# Nanobody mutations against a bacterial GLPGLI family protein

Target, a bacterial GLPGLI family protein or possibly one domain of it: MSRKKTFDDGSYVEWVDRETLKYTSGDFSVLVWVDFEPGLFSGGRIIKASSIKNWDAKPAGSPATIDEDIKQDIINKIQQYYKSFKKKYRVEKSSD

Starting nanobody (VHH): EVQLVESGGGLVQAGGSLRLSCVASGIGPSLNSVAWYRQPPGNERDWVATILGKFPFYADSVKGRFTVSRDNAKNTLYLQMNSLEPEDTATYYCWDMIRKIWGQGTLVTVSS

Co-folded model of the target and the binder:
Amino acid sequence: MSRKKTFDDGSYVEWVDRETLKYTSGDFSVLVWVDFEPGLFSGGRIIKASSIKNWDAKPAGSPATIDEDIKQDIINKIQQYYKSFKKKYRVEKSSD
Amino acid sequence: EVQLVESGGGLVQAGGSLRLSCVASGIGPSLNSVAWYRQPPGNERDWVATILGKFPFYADSVKGRFTVSRDNAKNTLYLQMNSLEPEDTATYYCWDMIRKIWGQGTLVTVSS
Repeated sequence: MSRKKTFDDGSYVEWVDRETLKYTSGDFSVLVWVDFEPGLFSGGRIIKASSIKNWDAKPAGSPATIDEDIKQDIINKIQQYYKSFKKKYRVEKSSD
Repeated sequence: EVQLVESGGGLVQAGGSLRLSCVASGIGPSLNSVAWYRQPPGNERDWVATILGKFPFYADSVKGRFTVSRDNAKNTLYLQMNSLEPEDTATYYCWDMIRKIWGQGTLVTVSS
């Protein structure tokens, strides 16, 4: 996968399709939605923080809910992912 | 060749404490992908705890009593178990979530 970034802790972010990234850390993973920034001249992405609520894959018996600290860590890693591929981005705000 | 070796199990009275160790050998230093499971006698293996990056994550049944930690210099994952109860009796295993490798386990028996 040419659009994958692995971090020092062994987790990674990869591009799944036009509107979806996948964050993976061991047996845990979550799909993260991204939108295009409106505009004629920019291919910027909006990281849909509201989509980071529950693990999409997880060990049986583990809690489904992603704690706020872990959610923020995932968002930070997605920002690093976009920086490494030289993509413009922002994080969704509550007014979006 | 990759191996996970657990140690620190034993017999302990209810209310007591134990510290388990899981040492990784033949692997690079990525202990962030290793978790603790346990298998009570006659039952399936249940997830207990892991560290996701720098954030510990626990099964509800052990939250507040168990603490997972990591020493990367020693390639070792620890499970500190406090306020042990008889239902914590199980064989405890390390699990490498990337390489899909189990350790051989360490038995913890909690008596009343």

The site combines acidic loops (Asp9, Asp27), a hydrophobic patch (Phe28, Trp55, Pro63) and a helix bearing Asp69, Ile70 and Asp73. Initially, the binder's CDR1 meets Asp9, CDR2 covers the patch and helix, CDR3 reaches Gly26 and Asp27, and framework Trp47 rests against Pro59, Ser62 and Pro63.

Every structure and binding outcome here is computed, with nothing measured. Numbering is sequential along each chain, without an antibody scheme. Mutations are always in the binder, and each mutant is built on and compared with the incumbent, the best design so far.

1. T50S and F57L shrink two CDR2 residues that lie against the target's Phe28, with Phe57 also reaching Pro63 and Ile70. The change is predicted to help greatly, and both mutations carry forward. Leu57 keeps only Phe28, Ser50 just grazes it, and binder Lys100 loses its salt bridge to Asp27. Fewer contacts do not explain a gain, though crowding around Phe28 may be relieved.

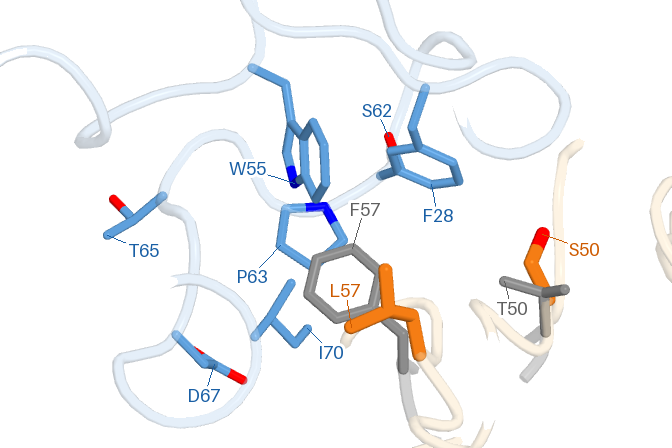
T50S and F57L near Phe28, Pro63 and Ile70, with old side chains gray, new ones orange and target residues blue. The close-ups each come from a single predicted structure, whose polar contacts are dashed; some don't hold up in repeat predictions, and the text doesn't count them.

2. N32D and W95R replace CDR1 Asn32, which contacts the target's Asp9, and CDR3 Trp95, which hydrogen-bonds to Asp27. The pair makes the binder less sticky in the model. Asp32 stays against Asp9, where like charges may repel. Arg95 hardly reaches Asp27, so its positive charge does not replace the lost bond.

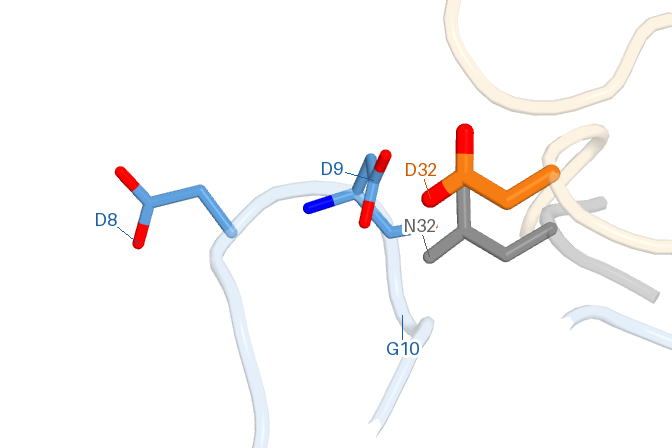
N32D beside the target's Asp8, Asp9 and Gly10.

3. L52Q and F55K alter CDR2 Leu52, which sits on the target's Ser25, Phe28 and Trp55, and Phe55, which lies along Asp69, Ile70 and Asp73. The mutant shows much poorer predicted binding. No reliable pose emerges, so new contacts cannot be read. Making two hydrophobic residues polar plausibly removes much of the interface's anchoring.

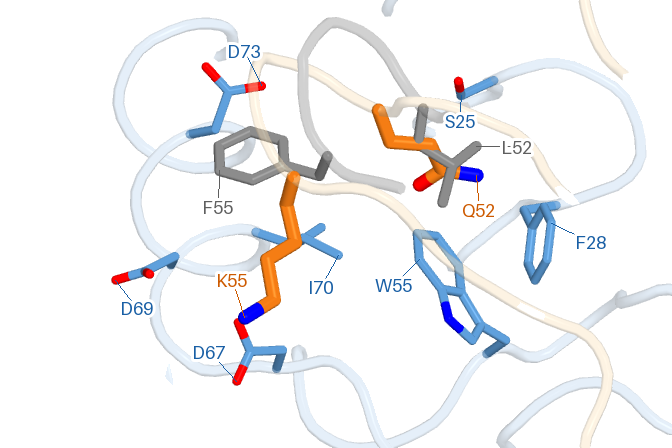
L52Q and F55K with the target's Phe28, Trp55, Asp69, Ile70 and Asp73.

4. G53L adds a side chain where CDR2 only brushes the target's Asp9 and Ser25, and F55M replaces the ring on the helix. This mutant is predicted to fall far short of the incumbent. Leu53 reaches Ile70 and Asp73, while Met55 contacts Asp67, Asp69 and Ile70. Leucine may crowd the loop, or flexible methionine may cover the helix less well than a flat ring.

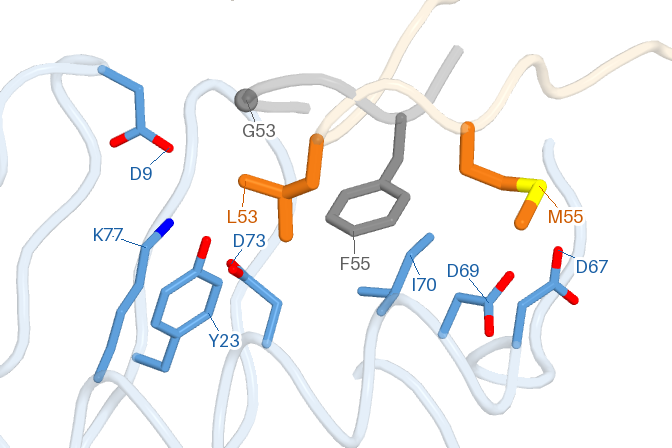
G53L and F55M near the target's Asp67, Asp69, Ile70 and Asp73.

5. P29S and P56I remove prolines from CDR1 and CDR2, neither in lasting contact with the target. The mutant is expected to be better able to bind, and becomes the incumbent. The new residues also stay clear of the target, but binder Ser50 settles onto Phe28 and Lys100 regains its salt bridge to Asp27. Freeing the backbone may let the loops seat better.

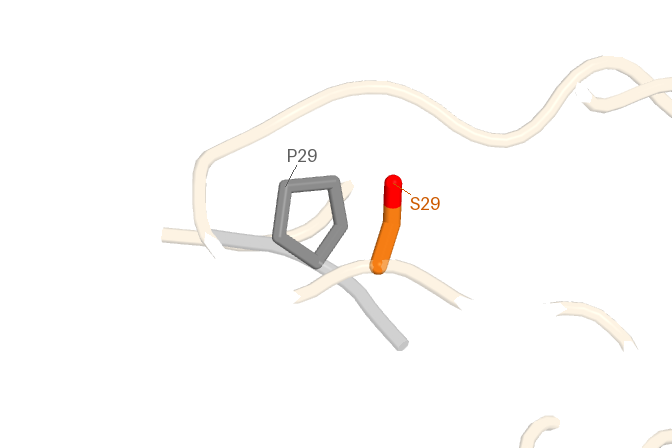
P29S, with no target residue close enough to draw.

6. N32D and F55E put acids in place of the amide against the target's Asp9 and the ring against Asp69, Ile70 and Asp73. Predicted affinity falls sharply. Asp32 remains beside Asp9, and Glu55 still touches Asp69 and Ile70 but brings its charge close to Asp67 and Asp69. Repulsion probably compounds the loss of the ring.

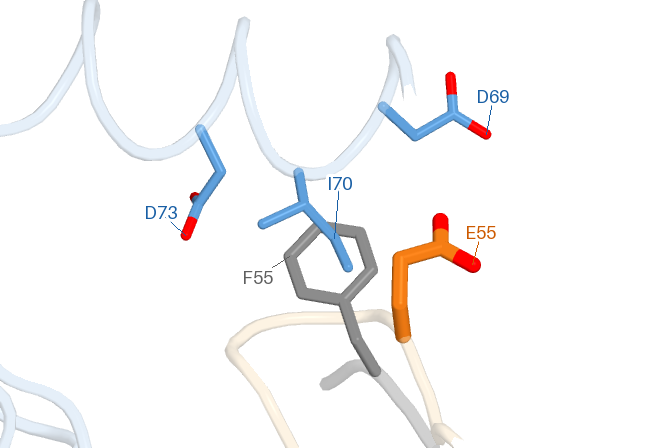
F55E beside the target's Asp69, Ile70 and Asp73.

7. S33N and G53H enlarge CDR1 Ser33, which skims the target's Asp9 and Gly26, and Gly53, which skims Asp9. The change seems to hurt predicted binding. Asn33 hydrogen-bonds to Ser25 and the Asp9 backbone, His53 to Asp9, Asp73 and Lys77, and binder Lys54 gains a salt bridge to Asp73. These bonds may not repay the cost of stripping water from polar groups.

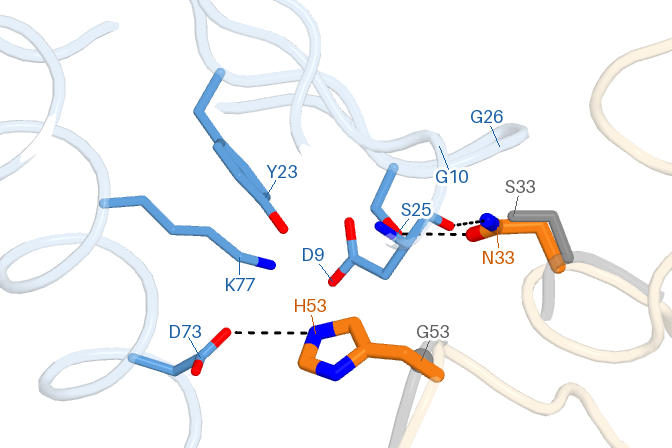
S33N and G53H among the target's Asp9, Ser25, Asp73 and Lys77.

8. S50V and K54H replace the serine on the target's Phe28 and a CDR2 lysine at the edge of Asp73. The modelled binder becomes far less sticky. Val50 still contacts Phe28, while His54 has no lasting partner. A branched residue may fit poorly at 50, and the mostly neutral histidine gives up attraction to the acidic helix.

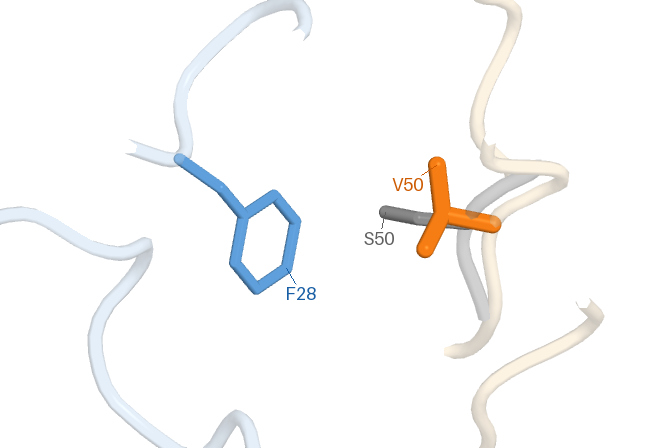
S50V against the target's Phe28.

9. L52W and L57V change two leucines on the target's Phe28, the first also touching Ser25 and Trp55. The mutant shows poorer computed binding. Binder Trp52 keeps those partners, adds Ile70 and hydrogen-bonds to Tyr23 and Ser25. However, Val57 trades Phe28 for Pro63, and binder Met97 leaves Asp27, suggesting that the extra contacts come at the expense of fit elsewhere.

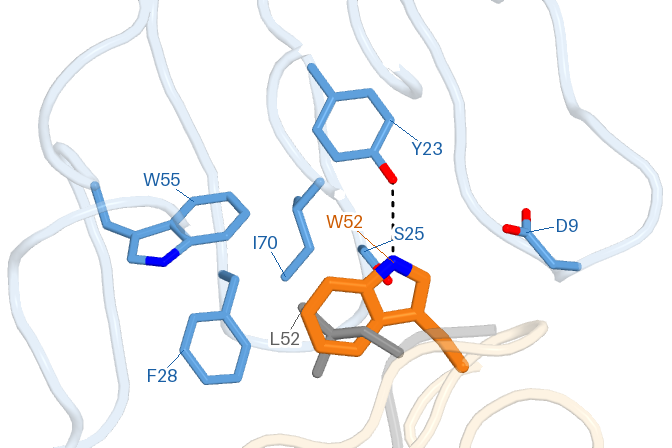
L52W among the target's Tyr23, Ser25, Phe28, Trp55 and Ile70.

10. S50T restores the original threonine against the target's Phe28, and I98L changes a CDR3 residue that grazes Gly10. The mutant underperforms the incumbent in predicted binding. Thr50 keeps Phe28, Leu98 has no regular contact, and binder Lys54 gains a salt bridge to Asp73. The contacts offer little explanation, though the result again suggests limited room at 50.

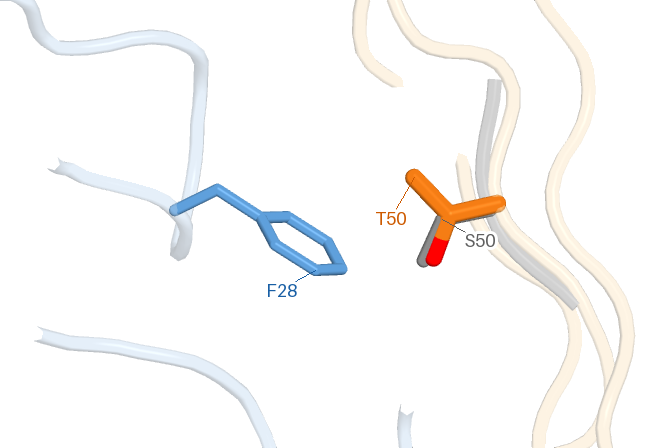
S50T beside the target's Phe28.

11. N32L and F55V put aliphatic side chains in place of the asparagine on the target's Asp9 and the ring on Asp69, Ile70 and Asp73. The binder is predicted to be much less able to bind. Leu32 stays on Asp9, an unpromising partner for a greasy group. Val55 retains only Ile70 and is probably too short to span the helix face.

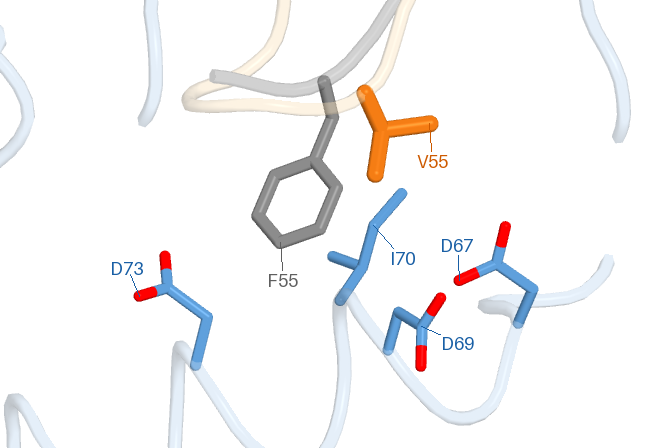
F55V near the target's Asp69, Ile70 and Asp73.

12. S33L replaces the serine skimming the target's Asp9 and Gly26, and I98L again changes the residue grazing Gly10. Predicted affinity rises, and both mutations enter the incumbent. Leu33 nestles against Gly10, Ser25 and Gly26. Binder Trp47 gains Phe28 and Lys54 bridges to Asp73, though Leu52 loses Trp55. Leu33 plausibly fills a hollow over these small residues while Leu98 stays out of contact, but neither is tested alone.

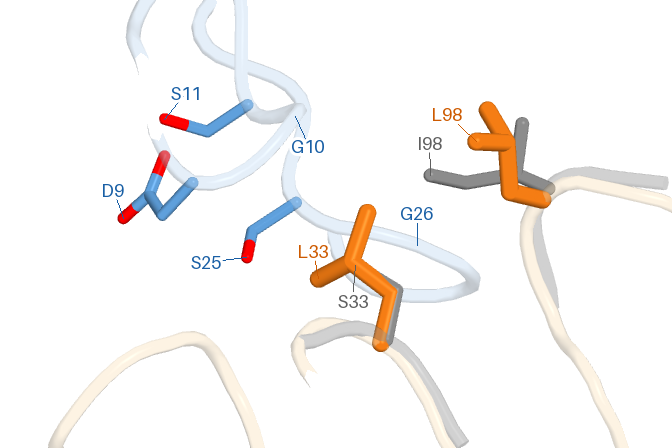
S33L and I98L with the target's Asp9, Gly10, Ser25 and Gly26.

13. L33F enlarges the leucine on the target's Gly10, Ser25 and Gly26, while K100T removes the CDR3 lysine paired with Asp27. The change appears to hurt in the model. Phe33 adds Asp9 and Ser11, but Thr100 finds no partner, and binder Trp47 and Ser50 leave Phe28. The lost salt bridge, or a ring that displaces its neighbors, could be responsible.

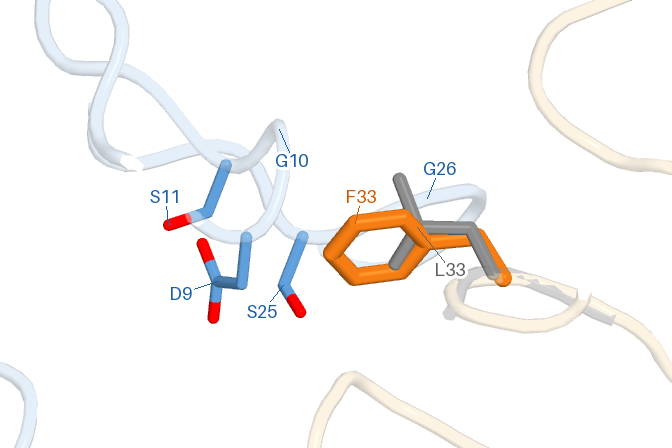
L33F over the target's Asp9, Gly10, Ser11, Ser25 and Gly26.

14. L33M and L52Y replace the leucine on the target's Gly10, Ser25 and Gly26 and the one on Ser25 and Phe28. The pair is computed to make the binder far less sticky. Met33 lies on Asp9, Ser11 and Ser25, and Tyr52 on Ser25, Trp55 and Ile70. Binder positions 47, 50 and 52 all lose Phe28, which suggests a disrupted hydrophobic core.

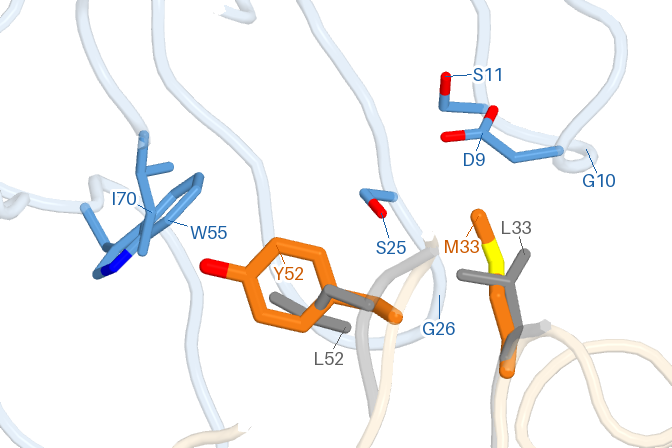
L33M and L52Y near the target's Asp9, Ser11, Ser25, Trp55 and Ile70.

15. L33Q and G53N introduce amides where leucine covers the target's Gly10, Ser25 and Gly26 and glycine brushes Asp9. The mutant shows weaker predicted binding. Gln33 hydrogen-bonds to Ser25 and the backbones of Asp9 and Gly26, Asn53 bonds to Asp9, and binder Trp47 loses Phe28. As in mutant 7, polar bonds here seem not to repay their burial.

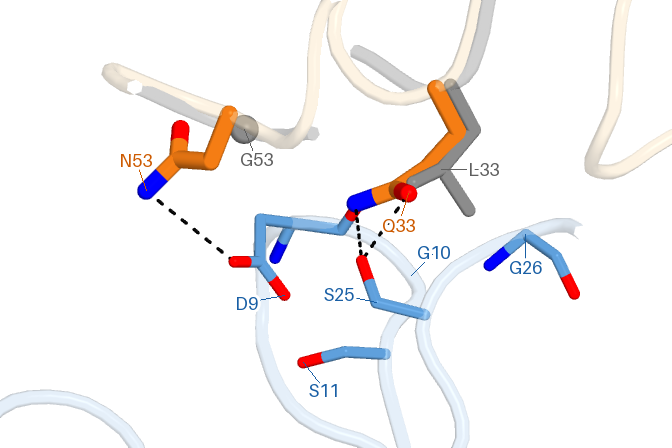
L33Q and G53N beside the target's Asp9, Gly10, Ser25 and Gly26.

16. L52F and F55R change the leucine on the target's Ser25 and Phe28 and the ring on Asp69, Ile70 and Asp73. This mutant is expected to trail the incumbent by a wide margin. Phe52 adds Trp55 and Ile70, and Arg55 forms salt bridges with Asp67 and Asp69 but leaves Ile70. Binder Trp47 and Ser50 lose Phe28, and Lys54 loses Asp73. Exposed charge pairs may be a poor exchange for hydrophobic fit.

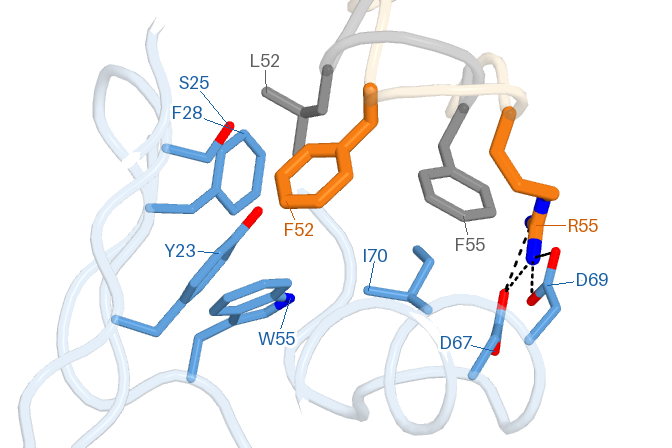
L52F and F55R with the target's Phe28, Trp55, Asp67, Asp69 and Ile70.

17. N32V and L52S replace the asparagine on the target's Asp9 and the leucine on Ser25 and Phe28. The binder is predicted to be far less able to bind. Its placement is too uncertain to assign contacts. As in mutant 3, the other case with a polar, nonaromatic residue at 52, the hydrophobic patch may have lost a key partner.

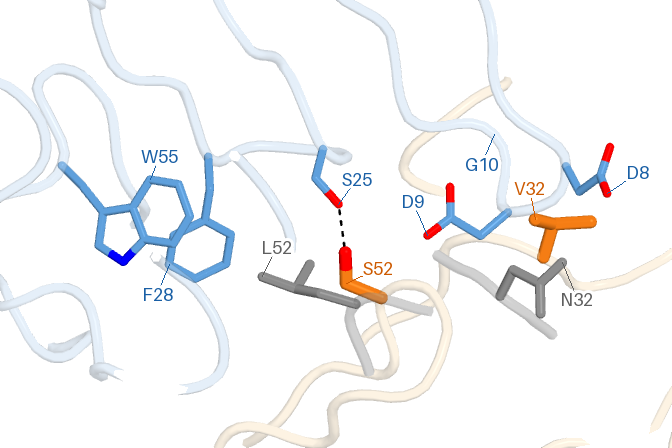
N32V and L52S near the target's Asp9, Ser25, Phe28 and Trp55.

18. N32D and S50E add negative charge at the residues touching the target's Asp9 and Phe28, respectively. Computed affinity drops steeply. Asp32 loses steady contact, and binder Leu33 leaves Ser25. Glu50 keeps Phe28 and hydrogen-bonds to the Asp27 backbone, but sits near that residue's carboxylate, so repulsion is a likely cost.

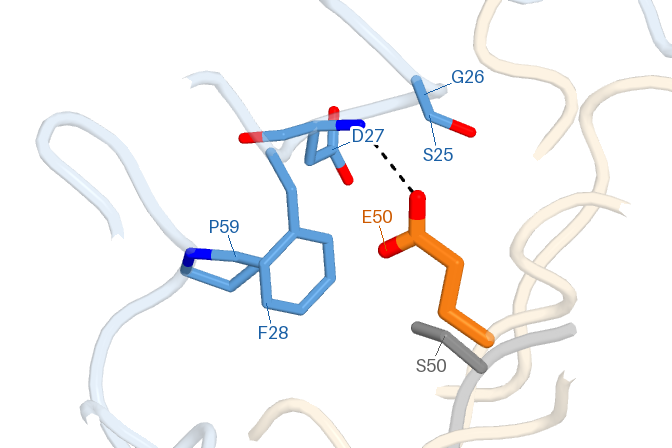
S50E beside the target's Gly26, Asp27 and Phe28.

19. L52Y and M97F put rings in place of the leucine on the target's Ser25 and Phe28 and the CDR3 methionine on Gly26 and Asp27. The change is predicted to hurt badly. Phe97 keeps its partners, while Tyr52 contacts Tyr23, Ser25, Trp55 and Ile70 but again misses Phe28. Binder Tyr37 and Asp60 gain hydrogen bonds, yet Asn32 loses Asp9, Ser50 loses Phe28 and Trp95 loses its bond to Asp27. The added bulk probably shifts the binder on the site.

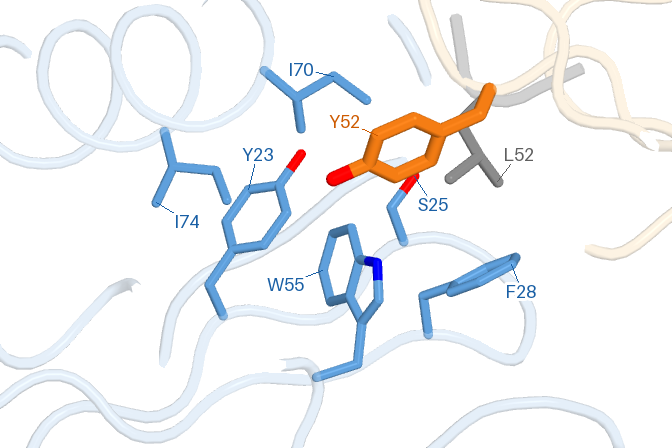
L52Y among the target's Tyr23, Ser25, Phe28, Trp55 and Ile70.

The best design is mutant 12, carrying P29S, S33L, T50S, P56I, F57L and I98L. It has a confidently modelled interface and far better predicted binding than the start.

Final sequence: EVQLVESGGGLVQAGGSLRLSCVASGIGSSLNLVAWYRQPPGNERDWVASILGKFILYADSVKGRFTVSRDNAKNTLYLQMNSLEPEDTATYYCWDMLRKIWGQGTLVTVSS

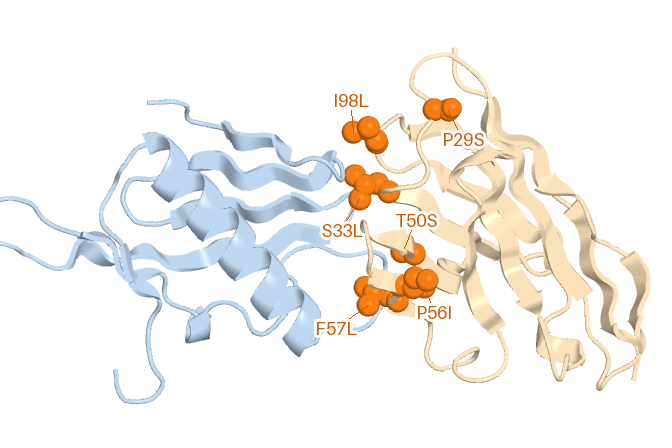
The final complex, with the target pale blue, the binder pale orange and side chains that differ from the start as orange spheres.

Because mutations come in pairs, preferences at single positions are inferences. The predictions favor a close hydrophobic fit around the target's Phe28, made by binder Trp47, a small serine at 50 and leucines at 52 and 57. They also favor phenylalanine at 55 across Ile70 and its acidic neighbors, leucine at 33 over Gly10, Ser25 and Gly26, and glycine at 53. Around this core, the favored design keeps Asn32 on Asp9, Lys54 paired with Asp73, and Trp95, Met97 and Lys100 at Asp27, with prolines 29 and 56 replaced.

The predictions disfavor acids at binder positions 32, 50 and 55, aromatic or polar replacements for Leu52, and every tested substitute for Phe55, even arginine with its salt bridges. Extra hydrogen bonds from 33 and 53 bring no predicted benefit, so added contacts appear to be a poor guide unless the existing fit is preserved.